Designing a nanobody against an archaeal DUF424 protein

The target was a DUF424 domain-containing protein from Archaea, and the sequence used may represent one domain of it. Its binding site lay mostly on strands, with a short helical stretch and some loops, and mixed hydrophobic side chains with polar and charged ones. Every structure and effect described here came from structure prediction, and no binding was measured.

Target sequence: MYLKIHKKQGEAVVAACDRELLGKTLSEGEMEFEVLEKFYGGDLADISRLPAVICEATIANLIGNKVVEKAVEGGFVEKDKIIEIAGVKHAQVIVI

Starting nanobody: QVQLQESGGGLVQAGGSLRLSCAASGRTFIIFIMGWFRKAPGKEREFVAAIHLYADDTYYADSVKGRFAFSRDNAKNTVYLQMNSLKPEDTAVYYCVADRNPLFASRSPSEYDYWGQGTQVTVSS

The two are predicted to dock like this:
Amino acid sequence: MYLKIHKKQGEAVVAACDRELLGKTLSEGEMEFEVLEKFYGGDLADISRLPAVICEATIANLIGNKVVEKAVEGGFVEKDKIIEIAGVKHAQVIVI
Amino acid sequence: QVQLQESGGGLVQAGGSLRLSCAASGRTFIIFIMGWFRKAPGKEREFVAAIHLYADDTYYADSVKGRFAFSRDNAKNTVYLQMNSLKPEDTAVYYCVADRNPLFASRSPSEYDYWGQGTQVTVSS
Repeated sequence: MYLKIHKKQGEAVVAACDRELLGKTLSEGEMEFEVLEKFYGGDLADISRLPAVICEATIANLIGNKVVEKAVEGGFVEKDKIIEIAGVKHAQVIVI
Repeated sequence: QVQLQESGGGLVQAGGSLRLSCAASGRTFIIFIMGWFRKAPGKEREFVAAIHLYADDTYYADSVKGRFAFSRDNAKNTVYLQMNSLKPEDTAVYYCVADRNPLFASRSPSEYDYWGQGTQVTVSS
């Protein structure tokens, strides 16, 4: 997975995406959605690191079936809170 | 929560310029898109412009491309809309908006969770 940690207001804002998605445009009908490199384009990391990264995050933004399913397995995301965009799963985890 | 406060509206002659400001306050780390919609009498709310707060990518309605320019002040959580070459058809209430979706700037007003109170822009002929 690609993993980037942004700092805002002293908070950790995590962006993670499946490796194959970085910089890709997702098309749904006439709408196009870009997996923005400036937001998601960080270090290439093993997906096994995702649970620990989410635990330390204030908010985690996940795009991709592998990263979202890993977060579901870890108990961070309920299946009914997942949004699909052009067949690709997206979830936000807000840790307060 | 997130609160949005617009400023900078007013009356201007056609061909003139205005700069709108929107200050975000509260838990601003949860918003990823900020933008502007406008509502003219007798018309539906129209997408004007948006910016991704982490990528700095900007998006414009075709009707304002080349005339309006987005900018921001990261230290103050404030975005600006520079409106140049104003036309009478730009007359509207302009609403600052924010969204928690990190992937795209929706052109649908129903996708935005946070709305300012609006600022009136009037362009006289």

Residues are numbered sequentially along each chain, without an antibody numbering scheme. At the start, the binder's F29 and F32 in CDR1 lay against target I59 and its neighbours, CDR2 covered target L36 and F39, and CDR3 reached target M31, F33, Y40 and H90. Each step mutated the best design so far, called the incumbent, and was compared with it.

The first step, D57N in CDR2, increased predicted affinity greatly. The binder's aspartate had sat close to target E34, placing like charges together. Asparagine, similar in size but neutral, only grazed target L36, so the likely benefit was relief of repulsion. Elsewhere, binder F29 gained contact with target Q9 and binder I30 with target I59, while binder A55 left target K38. This design became the incumbent.

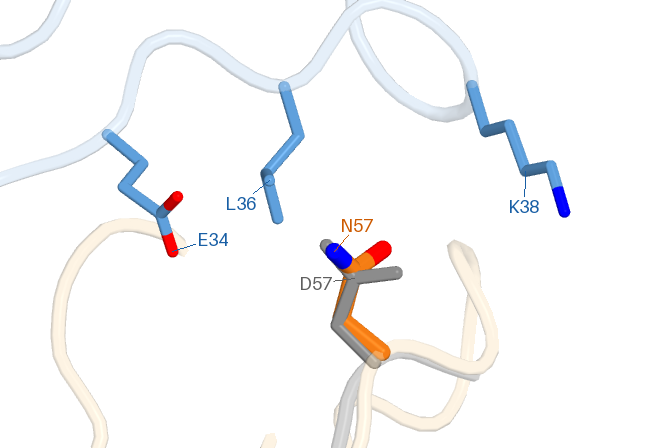
D57N near target E34, L36 and K38, with the old side chain in gray, the new one in orange and target residues in blue. Each close-up shows one of several predicted models, with close polar atoms joined by dashes; only those that persist from model to model count as bonds in the text.

With F104L in CDR3, predicted affinity decreased. The phenylalanine had rested against target E32 and F33, whereas leucine reached M31 instead, and the neighbouring binder L103 lost target H90. In this setting, the smaller side chain apparently covered the patch less well. The mutation was not kept.

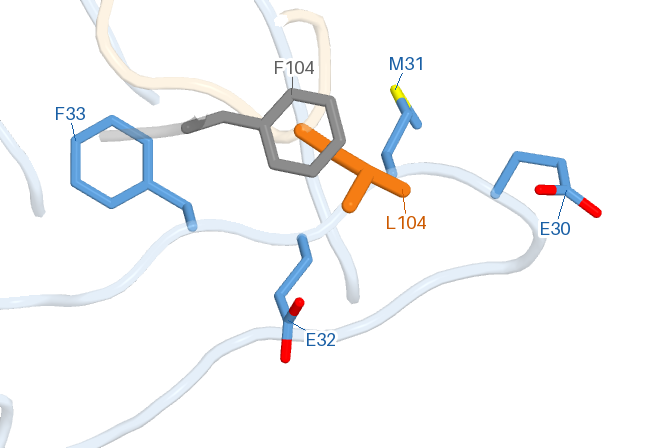
F104L beside target E30, M31, E32 and F33.

L53Y, in CDR2, brought a large decrease in predicted affinity. The leucine had only brushed target K8, and with tyrosine the nanobody could not be placed reliably on the target. A bulky ring may have crowded the interface or disturbed the loop, but there were no dependable contacts from which to judge.

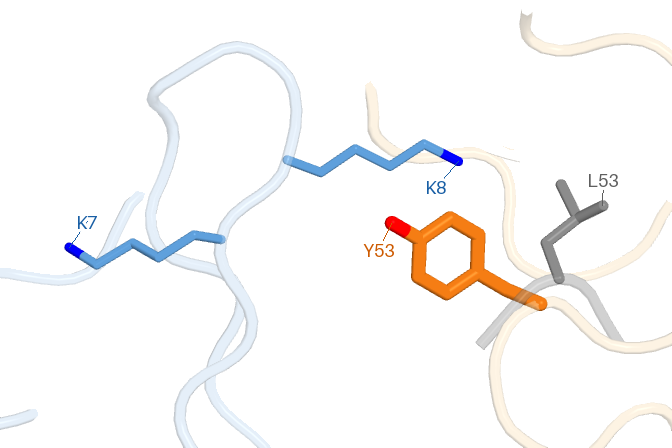
L53Y near target K7 and K8, with the variant laid onto the earlier design's pose.

Next came P102Y in CDR3, and predicted affinity fell. Proline had nestled against target F39, N61 and H90. Tyrosine kept N61 and H90 but exchanged F39 for F33, while binder F104 lost its own contact with target F33. The larger ring may have competed with that neighbour, and the loop also gave up the backbone restraint that proline provides.

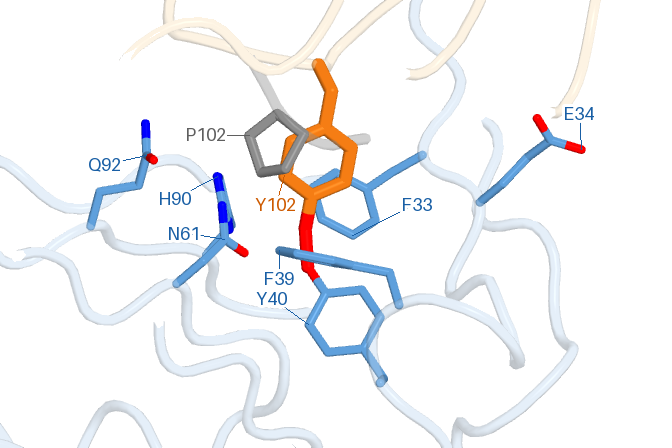
P102Y among target F33, E34, F39, Y40, N61, H90 and Q92.

F29L, in CDR1, lowered predicted affinity. The phenylalanine had spanned target K8, Q9, E11, T58, I59 and I96, with a backbone hydrogen bond to Q9. Leucine retained K8, E11 and T58 and added V13, but lost Q9 and both isoleucines. Binder G26 and T28 also lost their hydrogen bonds to target Q9, and a new one from binder R27 to the backbone of target V95 did not compensate. The broad ring probably both covered the hydrophobic surface and held the loop in position.

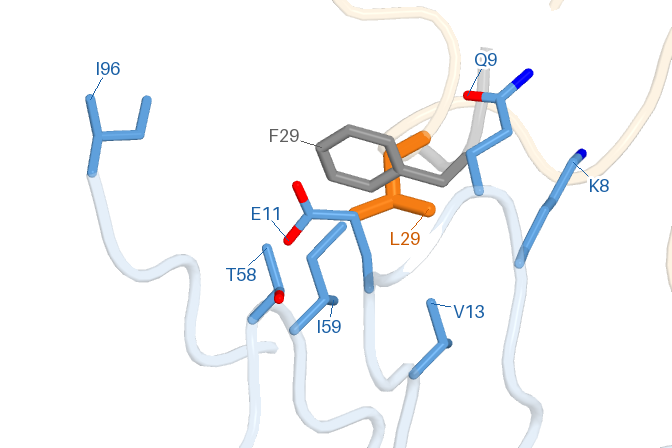
F29L with target K8, Q9, E11, V13, T58, I59 and I96.

Predicted affinity also decreased with R100L in CDR3. Both arginine and leucine made a backbone hydrogen bond to target Q92, so the contacts did not explain the result. A residue that bonds through its backbone is not necessarily free to vary, since its side chain can still affect charge and loop shape.

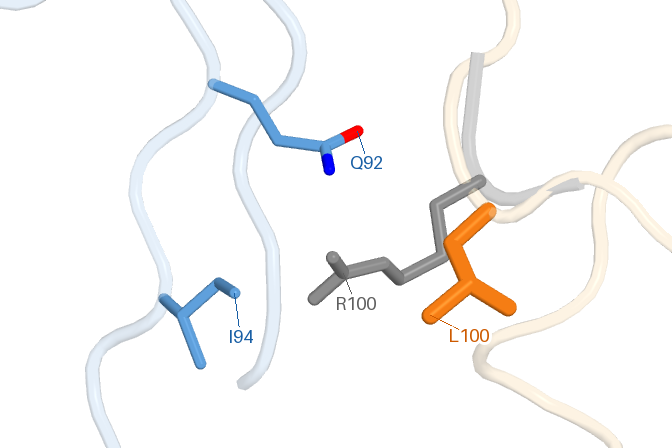
R100L next to target Q92 and I94.

The pair F29Y/F104P, in CDR1 and CDR3, decreased predicted affinity. Tyrosine preserved most of what binder F29 had done, including the backbone hydrogen bond to target Q9, but lost target I96. Proline at 104 met target F33 and E34 in place of E32 and F33. Either the added hydroxyl or the smaller, stiffer CDR3 residue could have been responsible, and the step did not separate them.

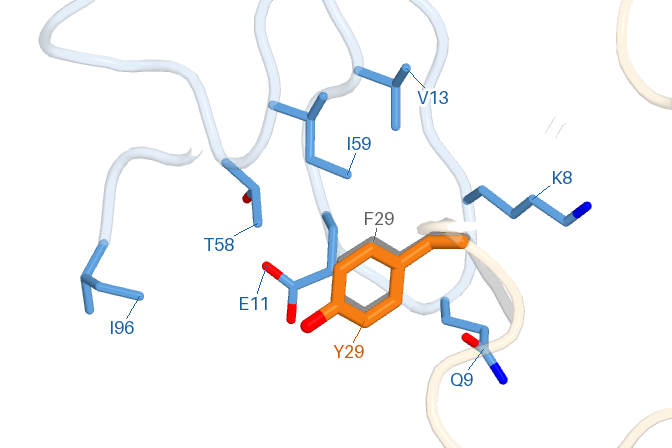
F29Y with target K8, Q9, E11, V13, T58, I59 and I96.

For Y54I in CDR2, the outcome was lower predicted affinity. Tyrosine had lain across target H6, K8, V13 and F39, and isoleucine reached only H6 and F39. The surroundings adjusted: binder I31 and F32 engaged target K8 as binder F29 left it, binder A55 regained target K38, and binder G26 and T28 lost their backbone hydrogen bonds to target Q9. A short, branched side chain seemed unable to fill the space occupied by the ring.

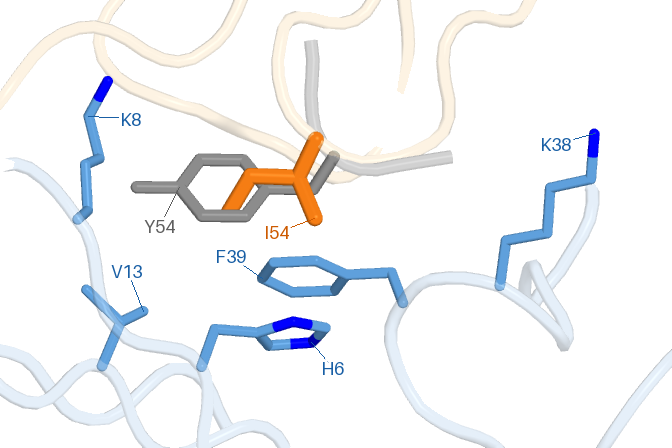
Y54I among target H6, K8, V13, K38 and F39.

F104L/A105I, both in CDR3, increased predicted affinity. Leucine at 104 touched target M31 and F33, where phenylalanine had touched E32 and F33, and binder L103 gained target V35. In CDR1, F29 lost target Q9 and I30 lost target I59. Neither alanine nor isoleucine at 105 had a lasting contact with the target. Since F104L alone had lowered predicted affinity on the same incumbent, A105I made the difference, perhaps by shaping the loop so that L103 and L104 seated better. Whether it would have helped without F104L was not tested. Both mutations joined D57N in the new incumbent.

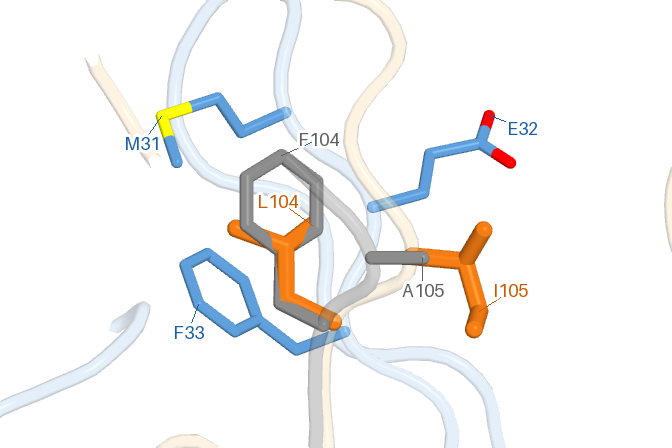
F104L/A105I near target M31, E32 and F33.

Y59T, in CDR2, decreased predicted affinity sharply. The tyrosine had formed a hydrogen bond to target E34, while threonine made no persistent contact. Threonine also carries a hydroxyl, but much closer to the backbone, so the likely problem was reach.

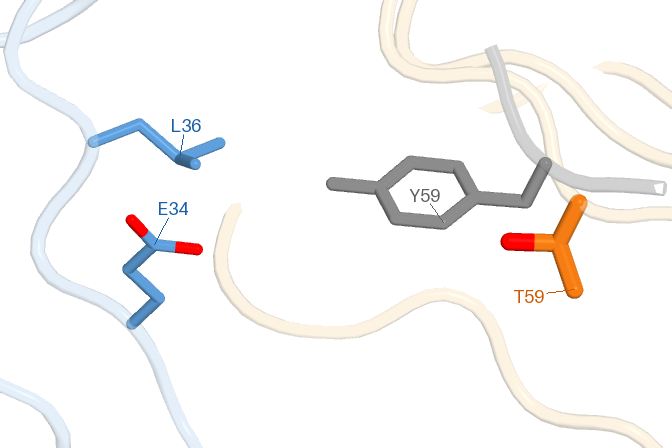
Y59T near target E34 and L36.

Predicted affinity rose with D99S in CDR3. Neither residue was in regular contact with the target, and the only new feature was the approach of binder framework residue R72 to target K8, a pairing of like charges that would not be expected to help. The contacts therefore left the gain unexplained, although removing a negative charge might have altered the loop's conformation or electrostatics. D99S was carried forward into the incumbent.

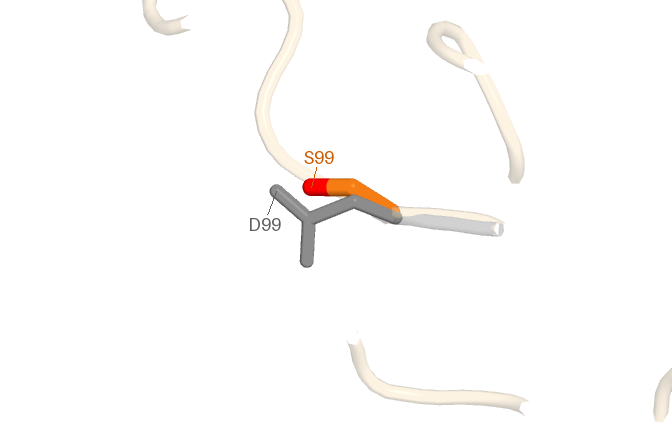
D99S, with no target residue close enough to be drawn.

The CDR2 pair Y54V/N57R produced a large drop in predicted affinity. Valine left target H6 and V13, kept F39, and met L36 and K38, with a backbone hydrogen bond to K38. Arginine traded asparagine's contact with target L36 for a salt bridge to target E34. The whole pose shifted: binder R27 paired with target E11, binder F29 moved from target T58 and I59 to H6 and K7, and binder F32 also lost target I59. The new salt bridges apparently could not offset the lost packing, though neither mutation could be blamed individually.

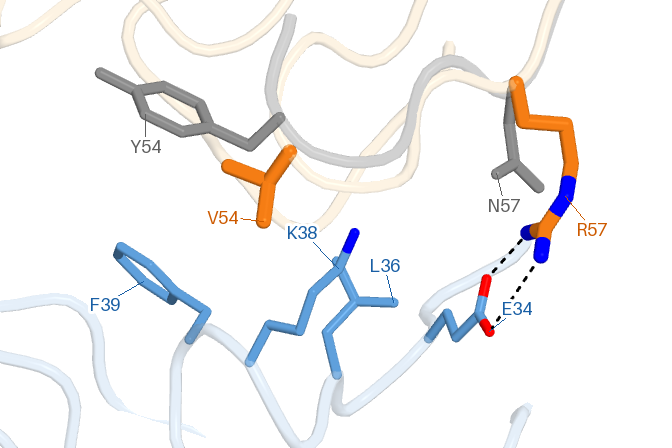
Y54V/N57R with target E34, L36, K38 and F39, the old binder laid onto the new pose.

With F29V/E111N, in CDR1 and CDR3, predicted affinity decreased steeply. Valine had no stable hold on the target, whereas phenylalanine had covered target E11, T58, I59 and I96. Binder I30 moved onto target V13 and T58, binder A55 touched target K38, and binder P102 lost target H90. Position 111 only skimmed target M31 with either side chain. Loss of the ring was the more plausible cause, in line with F29L, but a contribution from E111N could not be excluded.

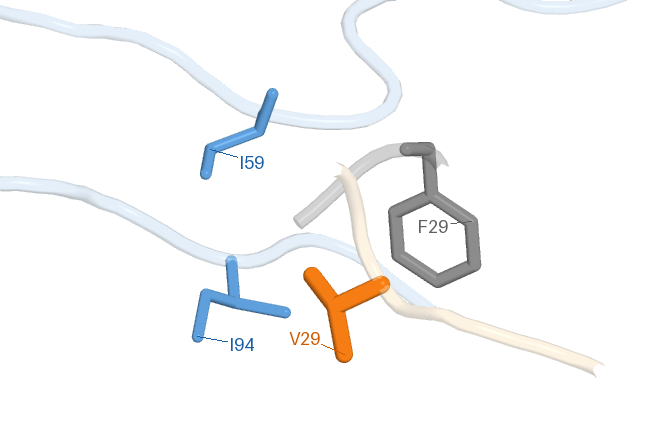
F29V near target I59 and I94, the old binder laid onto the new pose.

A55S/N101R, in CDR2 and CDR3, reduced predicted affinity greatly. Serine stayed against target L36, as alanine had, while position 101 went from a marginal contact with target F33 to equally marginal ones with I83 and Q92. The pose moved, taking binder F29 and F32 off target I59 and binder H52 off target F39. In exchange, binder R27 formed a salt bridge with target E11, binder F29 met target V13, and binder L104 met target E32. The long arginine may have been hard to accommodate, but its effect was not isolated from that of the serine.

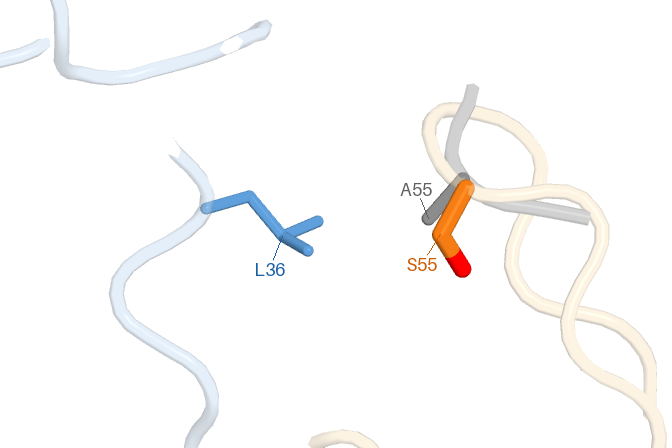
A55S beside target L36, the old binder laid onto the new pose.

A large decrease in predicted affinity followed P102K in CDR3. Lysine abandoned the proline's place against target F39, N61 and H90 and merely grazed Q92. As the pose shifted, binder H52 lost target F39 and binder R100 lost its backbone hydrogen bond to target Q92. Binder G26 and T28 regained hydrogen bonds to target Q9, and binder R72 moved away from target K8, without rescuing the design. Together with P102Y, this suggested that the site suited a compact, rigid residue.

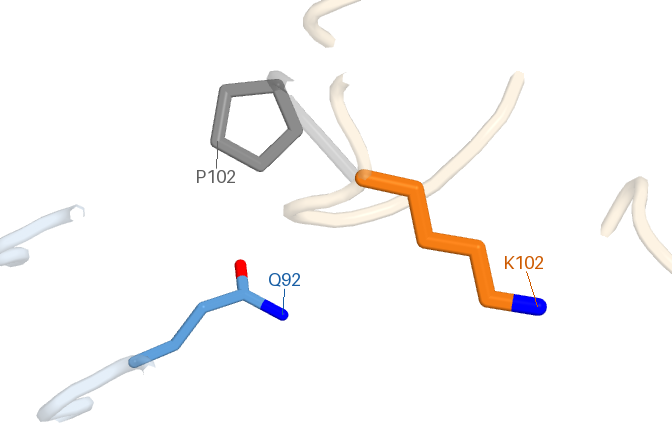
P102K near target Q92, the old binder laid onto the new pose.

Y54F/L104F, in CDR2 and CDR3, decreased predicted affinity substantially. Phenylalanine at 54 kept the tyrosine's contacts with target H6, V13 and F39, while phenylalanine at 104 kept target F33 but lost M31. Binder Y59 lost its hydrogen bond to target E34, and binder L103 lost target V35. Restoring the ring at 104 may have undone the arrangement reached with F104L/A105I, although the missing hydroxyl at 54 could also have mattered.

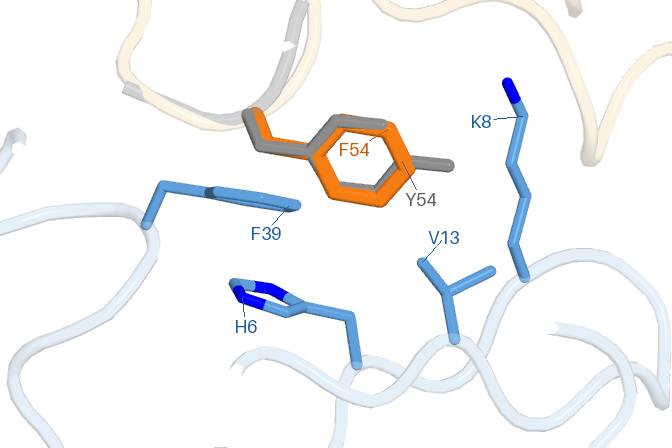
Y54F among target H6, K8, V13 and F39.

The best design overall was the incumbent carrying D57N/D99S/F104L/A105I. Its predicted affinity was far higher than that of the starting nanobody, and its interface was modelled with confidence.

Final nanobody: QVQLQESGGGLVQAGGSLRLSCAASGRTFIIFIMGWFRKAPGKEREFVAAIHLYADNTYYADSVKGRFAFSRDNAKNTVYLQMNSLKPEDTAVYYCVASRNPLLISRSPSEYDYWGQGTQVTVSS

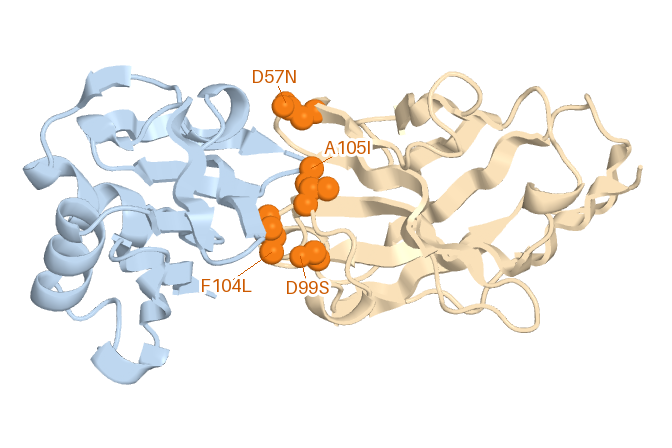
The whole final complex, with the target in pale blue, the binder in pale orange and side chains that differ from the start as orange spheres.

For this target, the predictions favored aromatic rings at binder positions 29 and 54: phenylalanine over target T58, I59 and I96, and tyrosine over target H6, V13 and F39. Binder F32 and H52, never mutated, also covered target F39. Near target E34, they favored a neutral residue at binder position 57 and the long hydrogen-bonding reach of binder Y59. In CDR3, they favored proline at 102 against target F39, N61 and H90, beside binder L103, which lay against target F33, V35, Y40 and I63. Leucine at 104 suited target M31 and F33 when accompanied by isoleucine at 105, and serine was preferred to aspartate at 99. The predictions argued against a negative charge beside target E34, smaller aliphatic residues at binder positions 29 and 54, tyrosine at 53, leucine at 100, long or bulky side chains at 102, and new salt bridges that came at the cost of hydrophobic packing.